# Nanobody substitutions against N-acylneuraminate cytidylyltransferase

The target is N-acylneuraminate cytidylyltransferase.

Target sequence: MKNSSQSGLQEPVKSSSQSGLQEPVKNSSQSGPQRSVKHIAVIPARSGSKGLRDKNIKPLNGKPLMAYSIEAALESGLFDCVHVSTDSPDYAKTAQKYGADVPFLRSRELSSDTATTWDAMRFVLQEYEKLGKEFDTLAVLQPTSPLRTCQDIRSAYRILEEKQADSVVGVCEVEHSPLWSNTLPEDGCLKGFIREDANGPRQKLSSYYRINGAVYIVSVPLLLKKGTLYGERGYACIMSKEHSIDIDDELDFAMAEFLLGHILHL

Starting nanobody, numbered sequentially along the chain: ELQLVESGGGLVQAGGSLTVSCAASGRTISNFNMGWSRQAPGKERELVAVILSNGETSYADTVKGRFTISRDNAKNTLYLQMNSLKPEDTAMYYCAAKDVESGSASYWGQGTQVTVSG

Here is the predicted structure of the unmutated complex.
């Protein structure tokens, strides 16, 4: 598991919203005053899952799995558009029932096992541009993280703003492994392999974190220019282990269903 | 590679109590979400109790208040204390574990039979 957290000294650049993409839009050319920053949430929900068949529409406590992400995005109040990216007209119909936008389907080429996430996100942005809409940030909200809440999304956007970040990625804490792990230099020398754990009088061990897949926020200029969800000025959004459950198999599904019932009893 | 072996099943009268155990080996269980599932003859497997790596627990409505899941990390063992047992609690009881790290697999034991007579 690779954890990456960087603090860059990059200058903040907010130029994407100033390039009107439709016919000249008078509101987008205002000088001086801040313009509203536009956010899109994209929920990738292809129909060809190999693990659980049709898992993105499988009912979890009576609602399709992807509906939890759609509703969290809508409830956050942050998005100018909540888009479901799917190859399936049936999934699109389901997504629209829960309030998502699906004005176009994902192409067959982007539904293959070889398509990258950023290829799919670039396609979404390009199709919305054809519809006269452009956005400043894009959030990826995977439907397999049904316990990620609107508050988690709000926290990630707060970090984006406060750090003037180009990306924010959800993480959760993992326990220390008793196995010490590091990369090895080409000569196999162990100098520095465990240096931080053995350094100084510090008695507290650092916590480890993993990317949890539940929230990715990226500036649209970064995504379009570099094709990545991880920027030079990326920051972590720490989420609880409960909110970080990722649905891969039947046990995950069952545990998520239990936890949703527990949370709803508040 | 985590291995899970259940024990402690048996025959018990209705209203009685029984504790089943799940001994884990190969890896420590502290970084796992764990649970107990049961399967009665002719029925689908159902998860009845969960304990998360952070210690939080949750129970199915059919066993809430009667069953208690617990974990002893020093003994690398998961427990299910079952009180006020009913004939409908008769089932094969399975221990399950899910590593909370990315790309993790699910682990299951072979099960232990609990039979409630009366």
């Amino acid at each position: 598991m690779k954890n990456s957290s960087q603090s860059g000294l990059q200058e903040p650049v907010k130029s994407s919203s100033q390039s009107g993409l439709q016919e000249p839009v008078k509101n987008s050319s205002q000088s001086g005053p801040q313009r509203s920053v536009k956010h899109i949430a994209v929920i990738p929900a292809r129909s060809g899952s190999k693990g659980l068949r049709d898992k993105n529409i499988k009912p979890l406590n009576g609602k399709p799995l992807m509906a939890y992400s759609i509703e969290a995005a809508l409830e956050s109040g942050l998005f100018d558009c909540v888009h479901v990216s799917t190859d399936s007209p049936d999934y699109a119909k389901t997504a629209q029932k829960y309030g998502a936008d699906v004005p176009f389907l994902r192409s067959r080429e982007l539904s293959s096992d070889t398509a990258t996430t950023w290829d799919a996100m670039r396609f979404v942005l390009q199709e919305y541009e054809k519809l006269g809409k452009e956005f400043d940030t894009l959030a990826v909200l995977q439907p397999t993280s049904p316990l990620r809440t609107c508050q988690d999304i709000r926290s990630a956007y707060r970090i984006l703003e406060e750090k003037q970040a180009d990306s924010v990625v959800g993480v959760c804490e993992v326990e220390h492994s008793p196995l010490w792990s590091n990369t090895l230099p080409e000569d196999g020398c162990l100098k520095g392999f465990i240096r931080e754990d053995a350094n100084g009088p510090r008695q507290k061990l650092s916590s480890y974190y993993r990317i949890n897949g539940a929230v990715y926020i990226v500036s649209v200029p970064l995504l379009l220019k570099k094709g990545t969800l991880y920027g030079e000025r990326g920051y972590a959004c720490i989420m609880s282990k409960e909110h970080s459950i990722d649905i891969d198999d039947e046990l995950d599904f069952a545990m998520a269903e239990f936890l949703l019932g527990h949370i709803l009893h508040l | 590679e985590l291995q899970l072996v259940e024990s402690g099943g048996g025959l018990v009268q209705a209203g009685g109590s029984l504790t089943v155990s799940c001994a884990a080996s190969g890896r420590t269980i502290s970084n796992f979400n764990m649970g107990w599932s049961r399967q009665a003859p002719g029925k689908e497997r159902e998860l009845v109790a969960v304990i998360l790596s952070n210690g939080e627990t949750s129970y199915a409505d059919t066993v809430k208040g009667r069953f208690t899941i617990s974990r002893d990390n020093a003994k690398n063992t998961l427990y299910l204390q079952m009180n006020s047992l009913k004939p409908e609690d008769t089932a094969m009881y399975y221990c399950a574990a899910k590593d909370v790290e990315s790309g993790s697999a699910s682990y299951w034991g072979q099960g232990t039979q609990v039979t409630v007579s009366g």

All structures and outcomes here are computed predictions, and no binding has been measured.

## S53→Y and T57→Q

If S53→Y and T57→Q are introduced into the binder's CDR2, binding is predicted to weaken. Binder S53 hydrogen-bonds to target K241, whereas tyrosine only rests against it. Position 57 loses a marginal contact with target H262. Elsewhere, binder V50 gains target M255, and binder L52 leaves target E242. The lost hydrogen bond may contribute, but the two substitutions cannot be separated. The starting design remains the current lead.

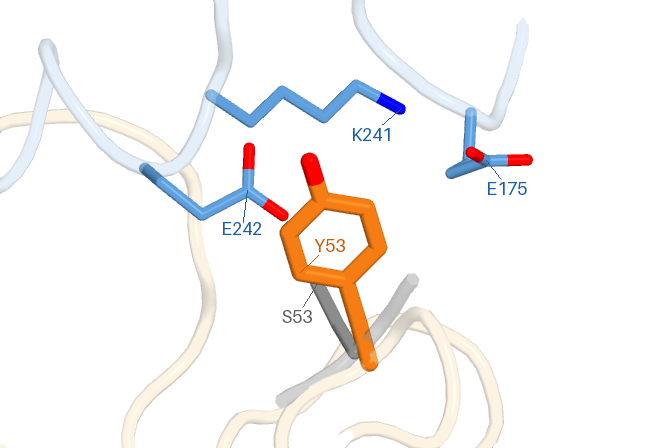
Binder S53→Y near target E175, K241 and E242, with the old side chain gray, the new one orange and target residues blue. These views use one predicted model apiece and draw its polar contacts as dashes; a bond that most other predictions lack is treated as absent in the text.

## N31→F, S53→K and T57→H

What N31→F, S53→K and T57→H produce is much weaker predicted binding. In the current lead, binder N31 in CDR1 hydrogen-bonds to the backbone of target E175, and binder S53 to target K241. Phenylalanine cannot make the first bond, and lysine might repel K241. These are only inferences, because the candidate cannot be placed reliably on the target. It is dropped.

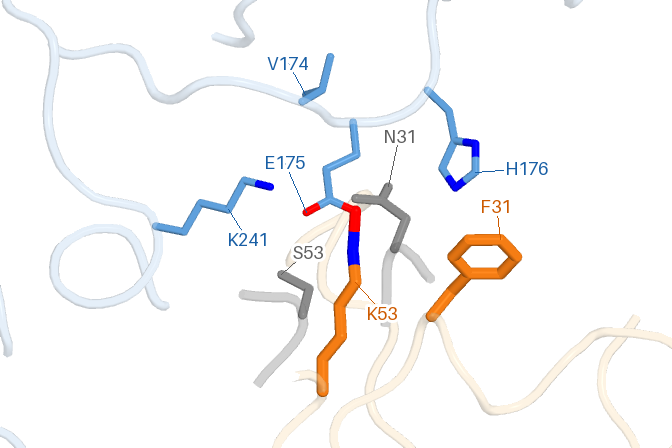
Binder N31→F and S53→K near target V174, E175, H176 and K241.

## S58→Y and V100→Y

The candidate carrying S58→Y and V100→Y shows a predicted gain in affinity. In CDR2, S58 contacts only target F258, while Y58 also lies against target E242, L259 and H262 and hydrogen-bonds to E242. In CDR3, position 100 exchanges a backbone hydrogen bond to target R210 for packing against that residue and a hydrogen bond to target D252.

Tyrosine pairs a broad ring with a hydroxyl donor, which plausibly suits a surface where nonpolar and acidic groups mix. Both substitutions are carried forward in the current lead.

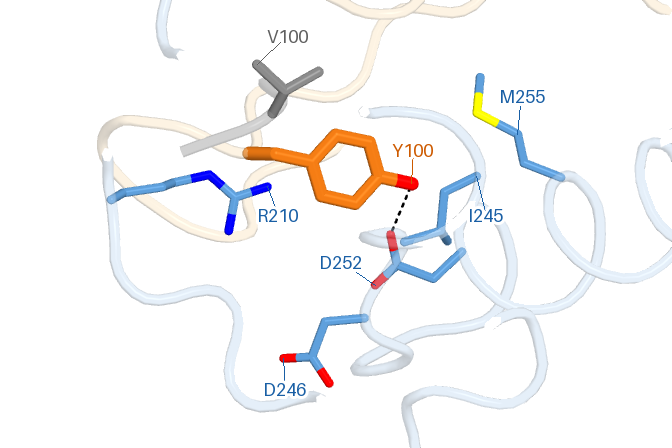
Binder V100→Y near target R210, I245, D246, D252 and M255.

## Y59→K, K98→H and S104→N

Of the current lead and the candidate with Y59→K, K98→H and S104→N, the better predicted binder is the lead, by far. There, binder K98 in CDR3 forms salt bridges with target D249 and D252, the backbone of binder Y59 bonds to target H262, and binder S104 contacts target D248. Histidine is shorter than lysine and mostly neutral, so it may serve the aspartate pair poorly. The candidate has no dependable modelled position from which to confirm this.

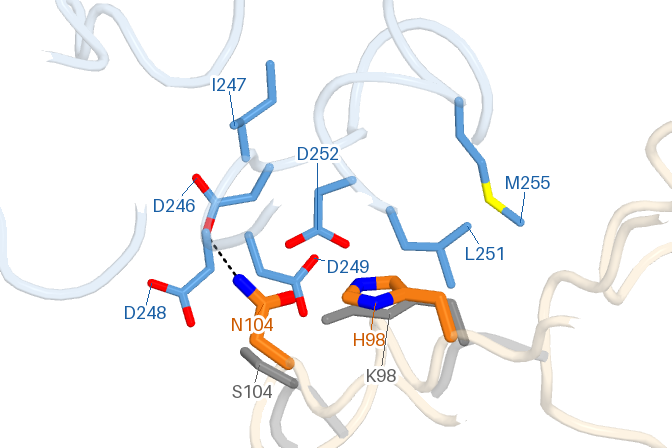
Binder K98→H and S104→N near target D248, D249, L251 and D252.

## Y58→G and E101→D

The candidate with Y58→G and E101→D is predicted to bind worse and is not kept. Glycine gives up the tyrosine's packing and its hydrogen bond to target E242, leaving a faint contact with target F258. Binder position 101 in CDR3 stays against target V174. The nanobody also shifts, and its N31 and L52 lose contacts. In this setting the ring may help hold CDR2 in place, although the shorter acid could share the blame.

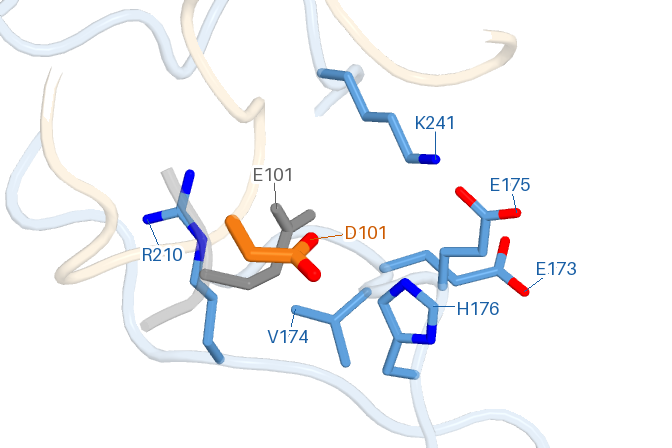
Binder E101→D near target V174, E175, H176, R210 and K241.

## Y100→L and S106→A

The prediction marks Y100→L with S106→A as affinity-reducing. Leucine makes a backbone hydrogen bond to target R210 but lacks the tyrosine's bond to target D252. Alanine, also in CDR3, still meets target L251 but loses the serine's bond to target D249. Each substitution removes a hydroxyl that serves an aspartate, suggesting that this acidic patch favors hydrogen-bond donors. The current lead is unchanged.

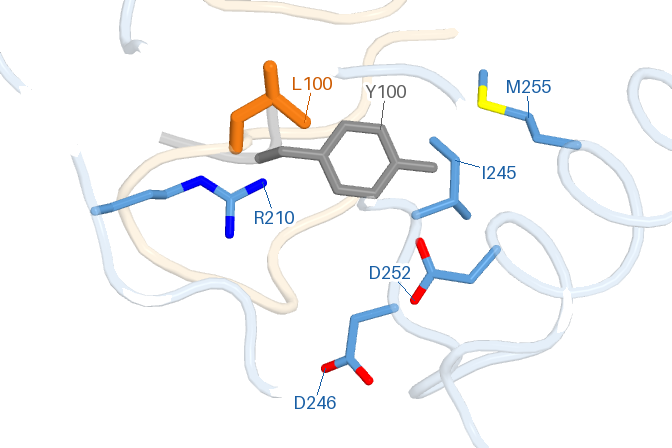
Binder Y100→L near target R210, I245, D246, D252 and M255.

## N54→D and Y58→R

If N54→D and Y58→R are introduced, binding is expected to weaken. Binder R58 forms a salt bridge with target E242 and retains contact with target F258, L259 and H262. Binder D54 lies against target K241, as asparagine does, without forming a salt bridge. A hydrogen bond to the backbone of target E175 passes from binder N31 to binder E101. These contacts do not clearly explain the loss, and neither substitution is kept.

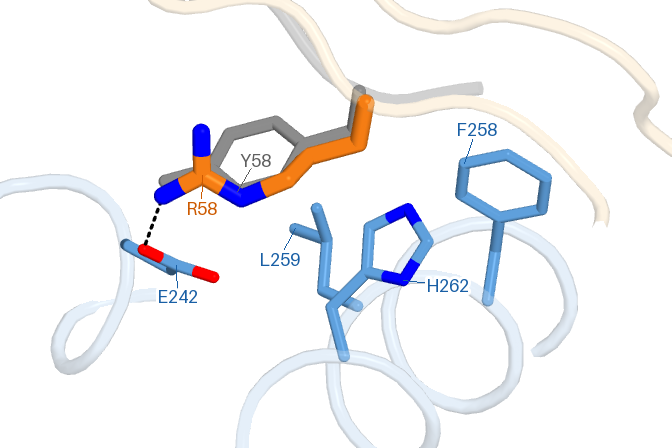
Binder Y58→R near target E242, F258, L259 and H262.

## N31→Q, N54→Q and S104→K

Together, N31→Q, N54→Q and S104→K produce essentially unaltered predicted binding. Binder Q31 loses the asparagine's hydrogen bonds to the backbone of target E175 and H176, while binder Q54 stays against target K241. Binder K104 gains salt bridges with target D246 and D248. The gain in one loop may offset the loss in another, and the current lead stands.

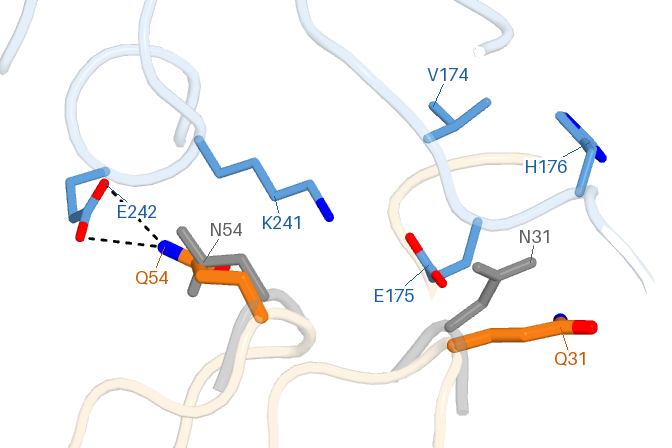
Binder N31→Q and N54→Q near target E175, H176, K241 and E242.

## N31→T, N54→K and A96→L

The candidate carrying N31→T, N54→K and A96→L shows a large loss in computed affinity. Binder T31 touches target E175 but makes neither of the asparagine's bonds to the target backbone. Binder K54 gains a salt bridge with target E173, and binder E101 bonds to the backbone of E175 while approaching its negative charge. Binder L96 contacts target L251 just as alanine does, so its bulk finds no new partner. Crowding there or the lost bonds may matter, but the contacts do not settle why the loss is so large. The candidate is discarded.

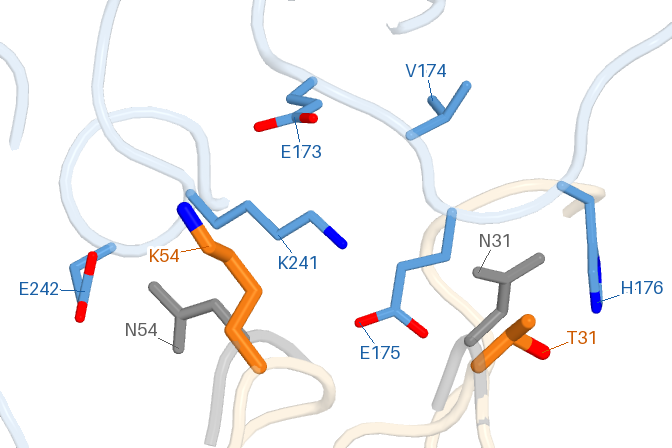
Binder N31→T and N54→K near target E173, E175, H176 and K241.

## A97→M and S104→Y

Between the current lead and the candidate with A97→M and S104→Y, the better modelled binder is the lead. Binder position 97 only grazes target L251 with either side chain. Binder Y104 leaves target D248 to rest on target D246 and hydrogen-bond to target R210. Binder E101 gains bonds to the target backbone, but binder N31 loses its bond to target E175, and binder S53 and N54 lose their interactions with target K241. The new CDR3 contacts appear to come at the expense of the other loops.

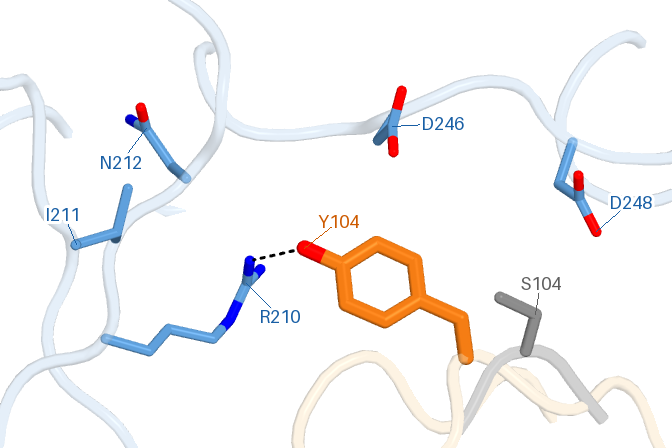
Binder S104→Y near target R210, I211, N212, D246 and D248.

## G35→A, A96→V and K98→Q

The candidate with G35→A, A96→V and K98→Q is predicted to bind far worse and is set aside. No reliable arrangement of the complex emerges. Neutral glutamine cannot reproduce the salt bridges from binder K98 to target D249 and D252, so lost charge is again a possible cause. Added bulk at binder positions 35 and 96, beside target M255 and L251 respectively, could also contribute.

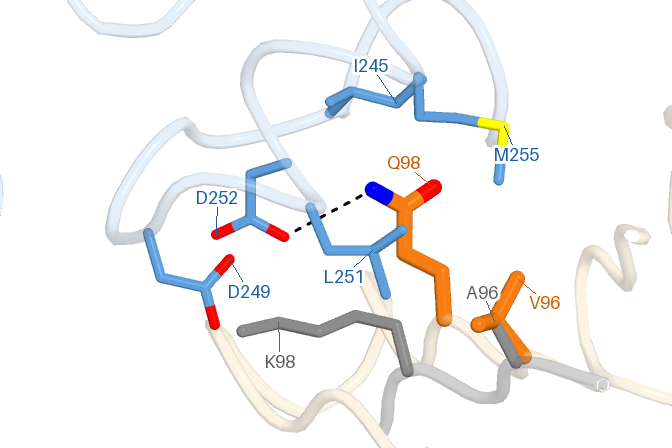
Binder K98→Q and A96→V near target D249, L251, D252 and M255.

## N33→W, E101→D and S104→G

The combination of N33→W, E101→D and S104→G is predicted to be affinity-enhancing. In CDR1, N33 reaches only target M255, whereas W33 spans target K241, E242, M255 and L259. Its large ring plausibly suits both the hydrophobic residues and the aliphatic stems of the charged ones. Binder D101 keeps target V174, bonds to the backbone of target E175 and H176, and forms a salt bridge with K241, despite lying near the like charge of E175.

Binder G104 makes no lasting contact, and binder N31 loses several. Meanwhile, framework R45 gains a salt bridge with target E250, and binder V50 meets M255. No substitution can be credited alone, and all three enter the current lead.

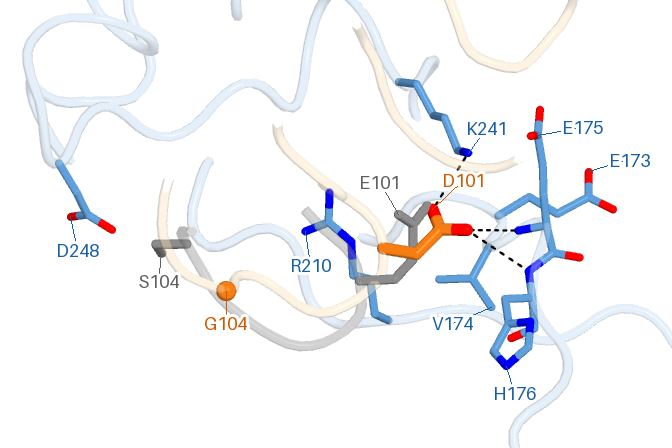
Binder E101→D and S104→G near target V174, E175, H176, K241 and D248.

## E56→I and Y58→G

If E56→I and Y58→G are introduced, binding is predicted to improve. Binder E56 holds a negative charge close to target E242, and isoleucine removes it while brushing target I263. Binder G58 makes only light contacts in place of the tyrosine's packing, and the backbone of binder Y59 gains a hydrogen bond to target H262.

Y58→G accompanies a loss in an earlier candidate, so its context seems to matter. Binder W33 now covers target E242 and L259, which may make the tyrosine dispensable, and relief of repulsion may also help. This candidate becomes the current lead.

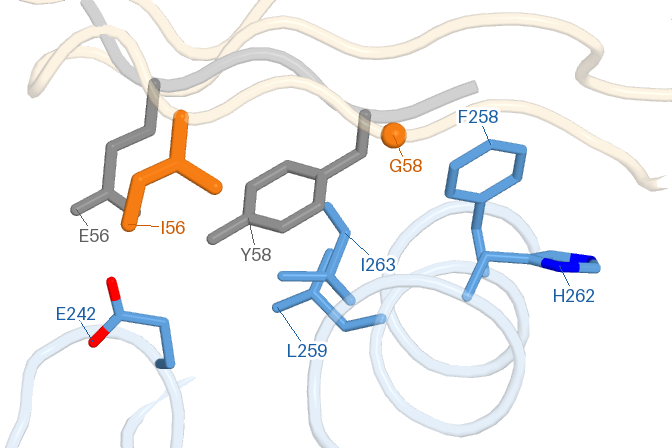
Binder Y58→G and E56→I near target E242, F258, L259, H262 and I263.

## N54→S, Y100→F and S106→T

What N54→S, Y100→F and S106→T produce is much weaker computed binding. Binder F100 keeps the backbone bond to target R210 but loses the hydrogen bond to target D252 and the packing against D252 and target I245. Binder T106 preserves the serine's contacts, and position 54 has little to lose. The links from binder R45 to target E250 and from binder Y59 to target H262 also disappear. The missing tyrosine hydroxyl is a likely cause, though it is not tested alone. The current lead is retained.

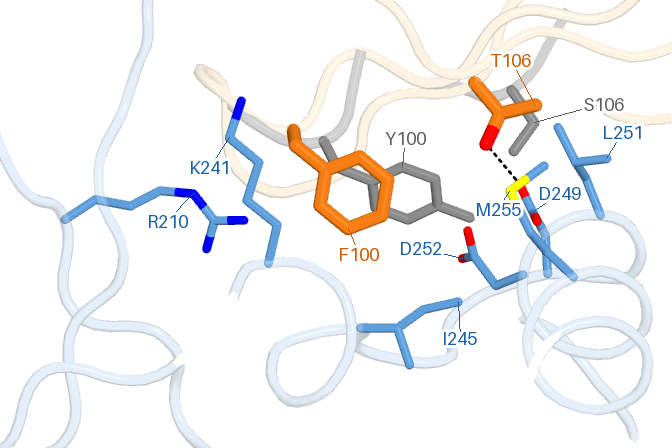
Binder Y100→F and S106→T near target R210, I245, D249, L251 and D252.

## W33→N, G58→A and Y100→V

The candidate carrying W33→N, G58→A and Y100→V shows a large predicted loss in affinity and is not kept. Binder position 33 again reaches only target M255, and binder V100 retains only the backbone bond to target R210. Binder R45 and D101 lose interactions too. Binder A58 meets target H262, and binder K98 regains a salt bridge with target D249, but such gains apparently cannot replace two aromatic side chains.

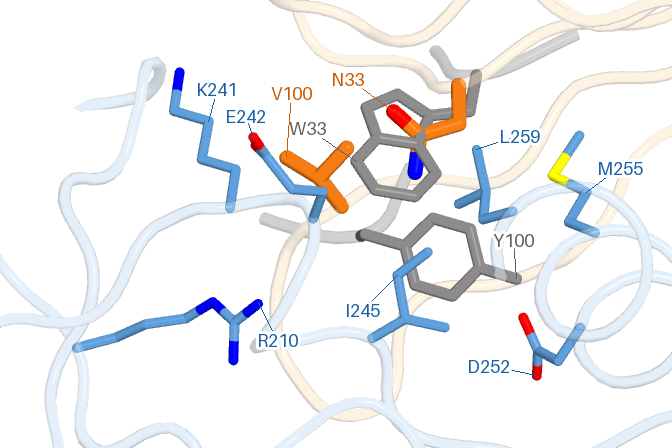
Binder W33→N and Y100→V near target R210, K241, E242, D252, M255 and L259.

## N31→D and G58→Q

Of the current lead and the candidate with N31→D and G58→Q, the lead is expected to bind far better. Binder D31 stays against target H176 but loses the hydrogen bond to it, and may be repelled by neighboring E175. Binder Q58 rests on target F258, while binder Y100 loses its packing against target D252. Binder W33, K98 and D101 all gain contacts, so the size of the loss is only partly explained.

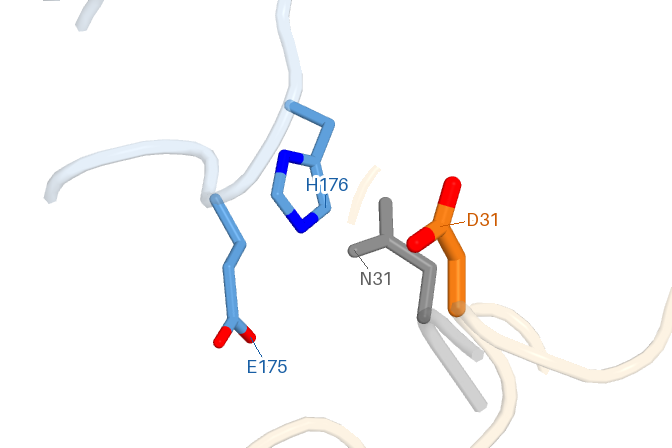
Binder N31→D near target E175 and H176.

## The final design

The best design overall is the lead established by E56→I and Y58→G. It differs from the start by N33→W, E56→I, S58→G, V100→Y, E101→D and S104→G. It is predicted to bind far better than the starting nanobody, and its interface is modelled with confidence.

Final sequence: ELQLVESGGGLVQAGGSLTVSCAASGRTISNFWMGWSRQAPGKERELVAVILSNGITGYADTVKGRFTISRDNAKNTLYLQMNSLKPEDTAMYYCAAKDYDSGGASYWGQGTQVTVSG

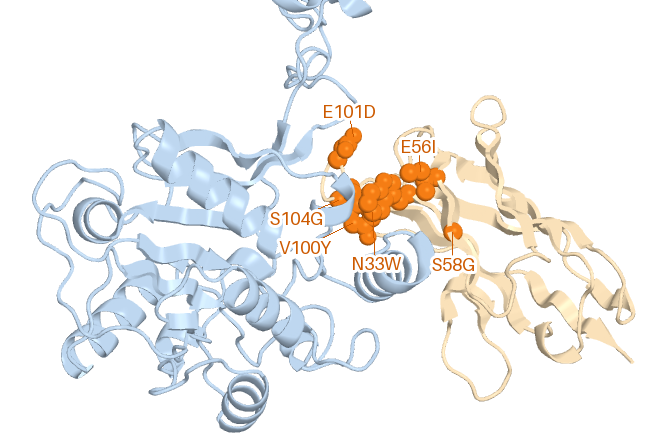
The whole final complex, with the target pale blue, the binder pale orange and side chains that differ from the start as orange spheres.

## What the predictions favor

The predictions favor nonpolar cover for the target's helical face from L251 to I263. Binder W33 supplies a large aromatic surface over target M255 and L259, supported by binder L47, V50 and L52, while binder A96 and W108 meet target L251.

The target's charged groups call for specific partners. Binder K98 offers a positive charge and binder Y100 a ring with a hydroxyl to target D252. Binder S106 bonds to target D249, binder R45 pairs with target E250, and binder D101 pairs with target K241 when W33 and G104 are also present. Near target E242, an uncharged binder residue at 56 is favored together with glycine at 58, in a design that already carries W33.

The changes to avoid are removing the charge at binder position 98, replacing Y100 or S53, and enlarging A96, although each is seen only alongside other substitutions. An added salt bridge or contact does not by itself ensure better predicted binding, particularly when hydrogen bonds are lost elsewhere.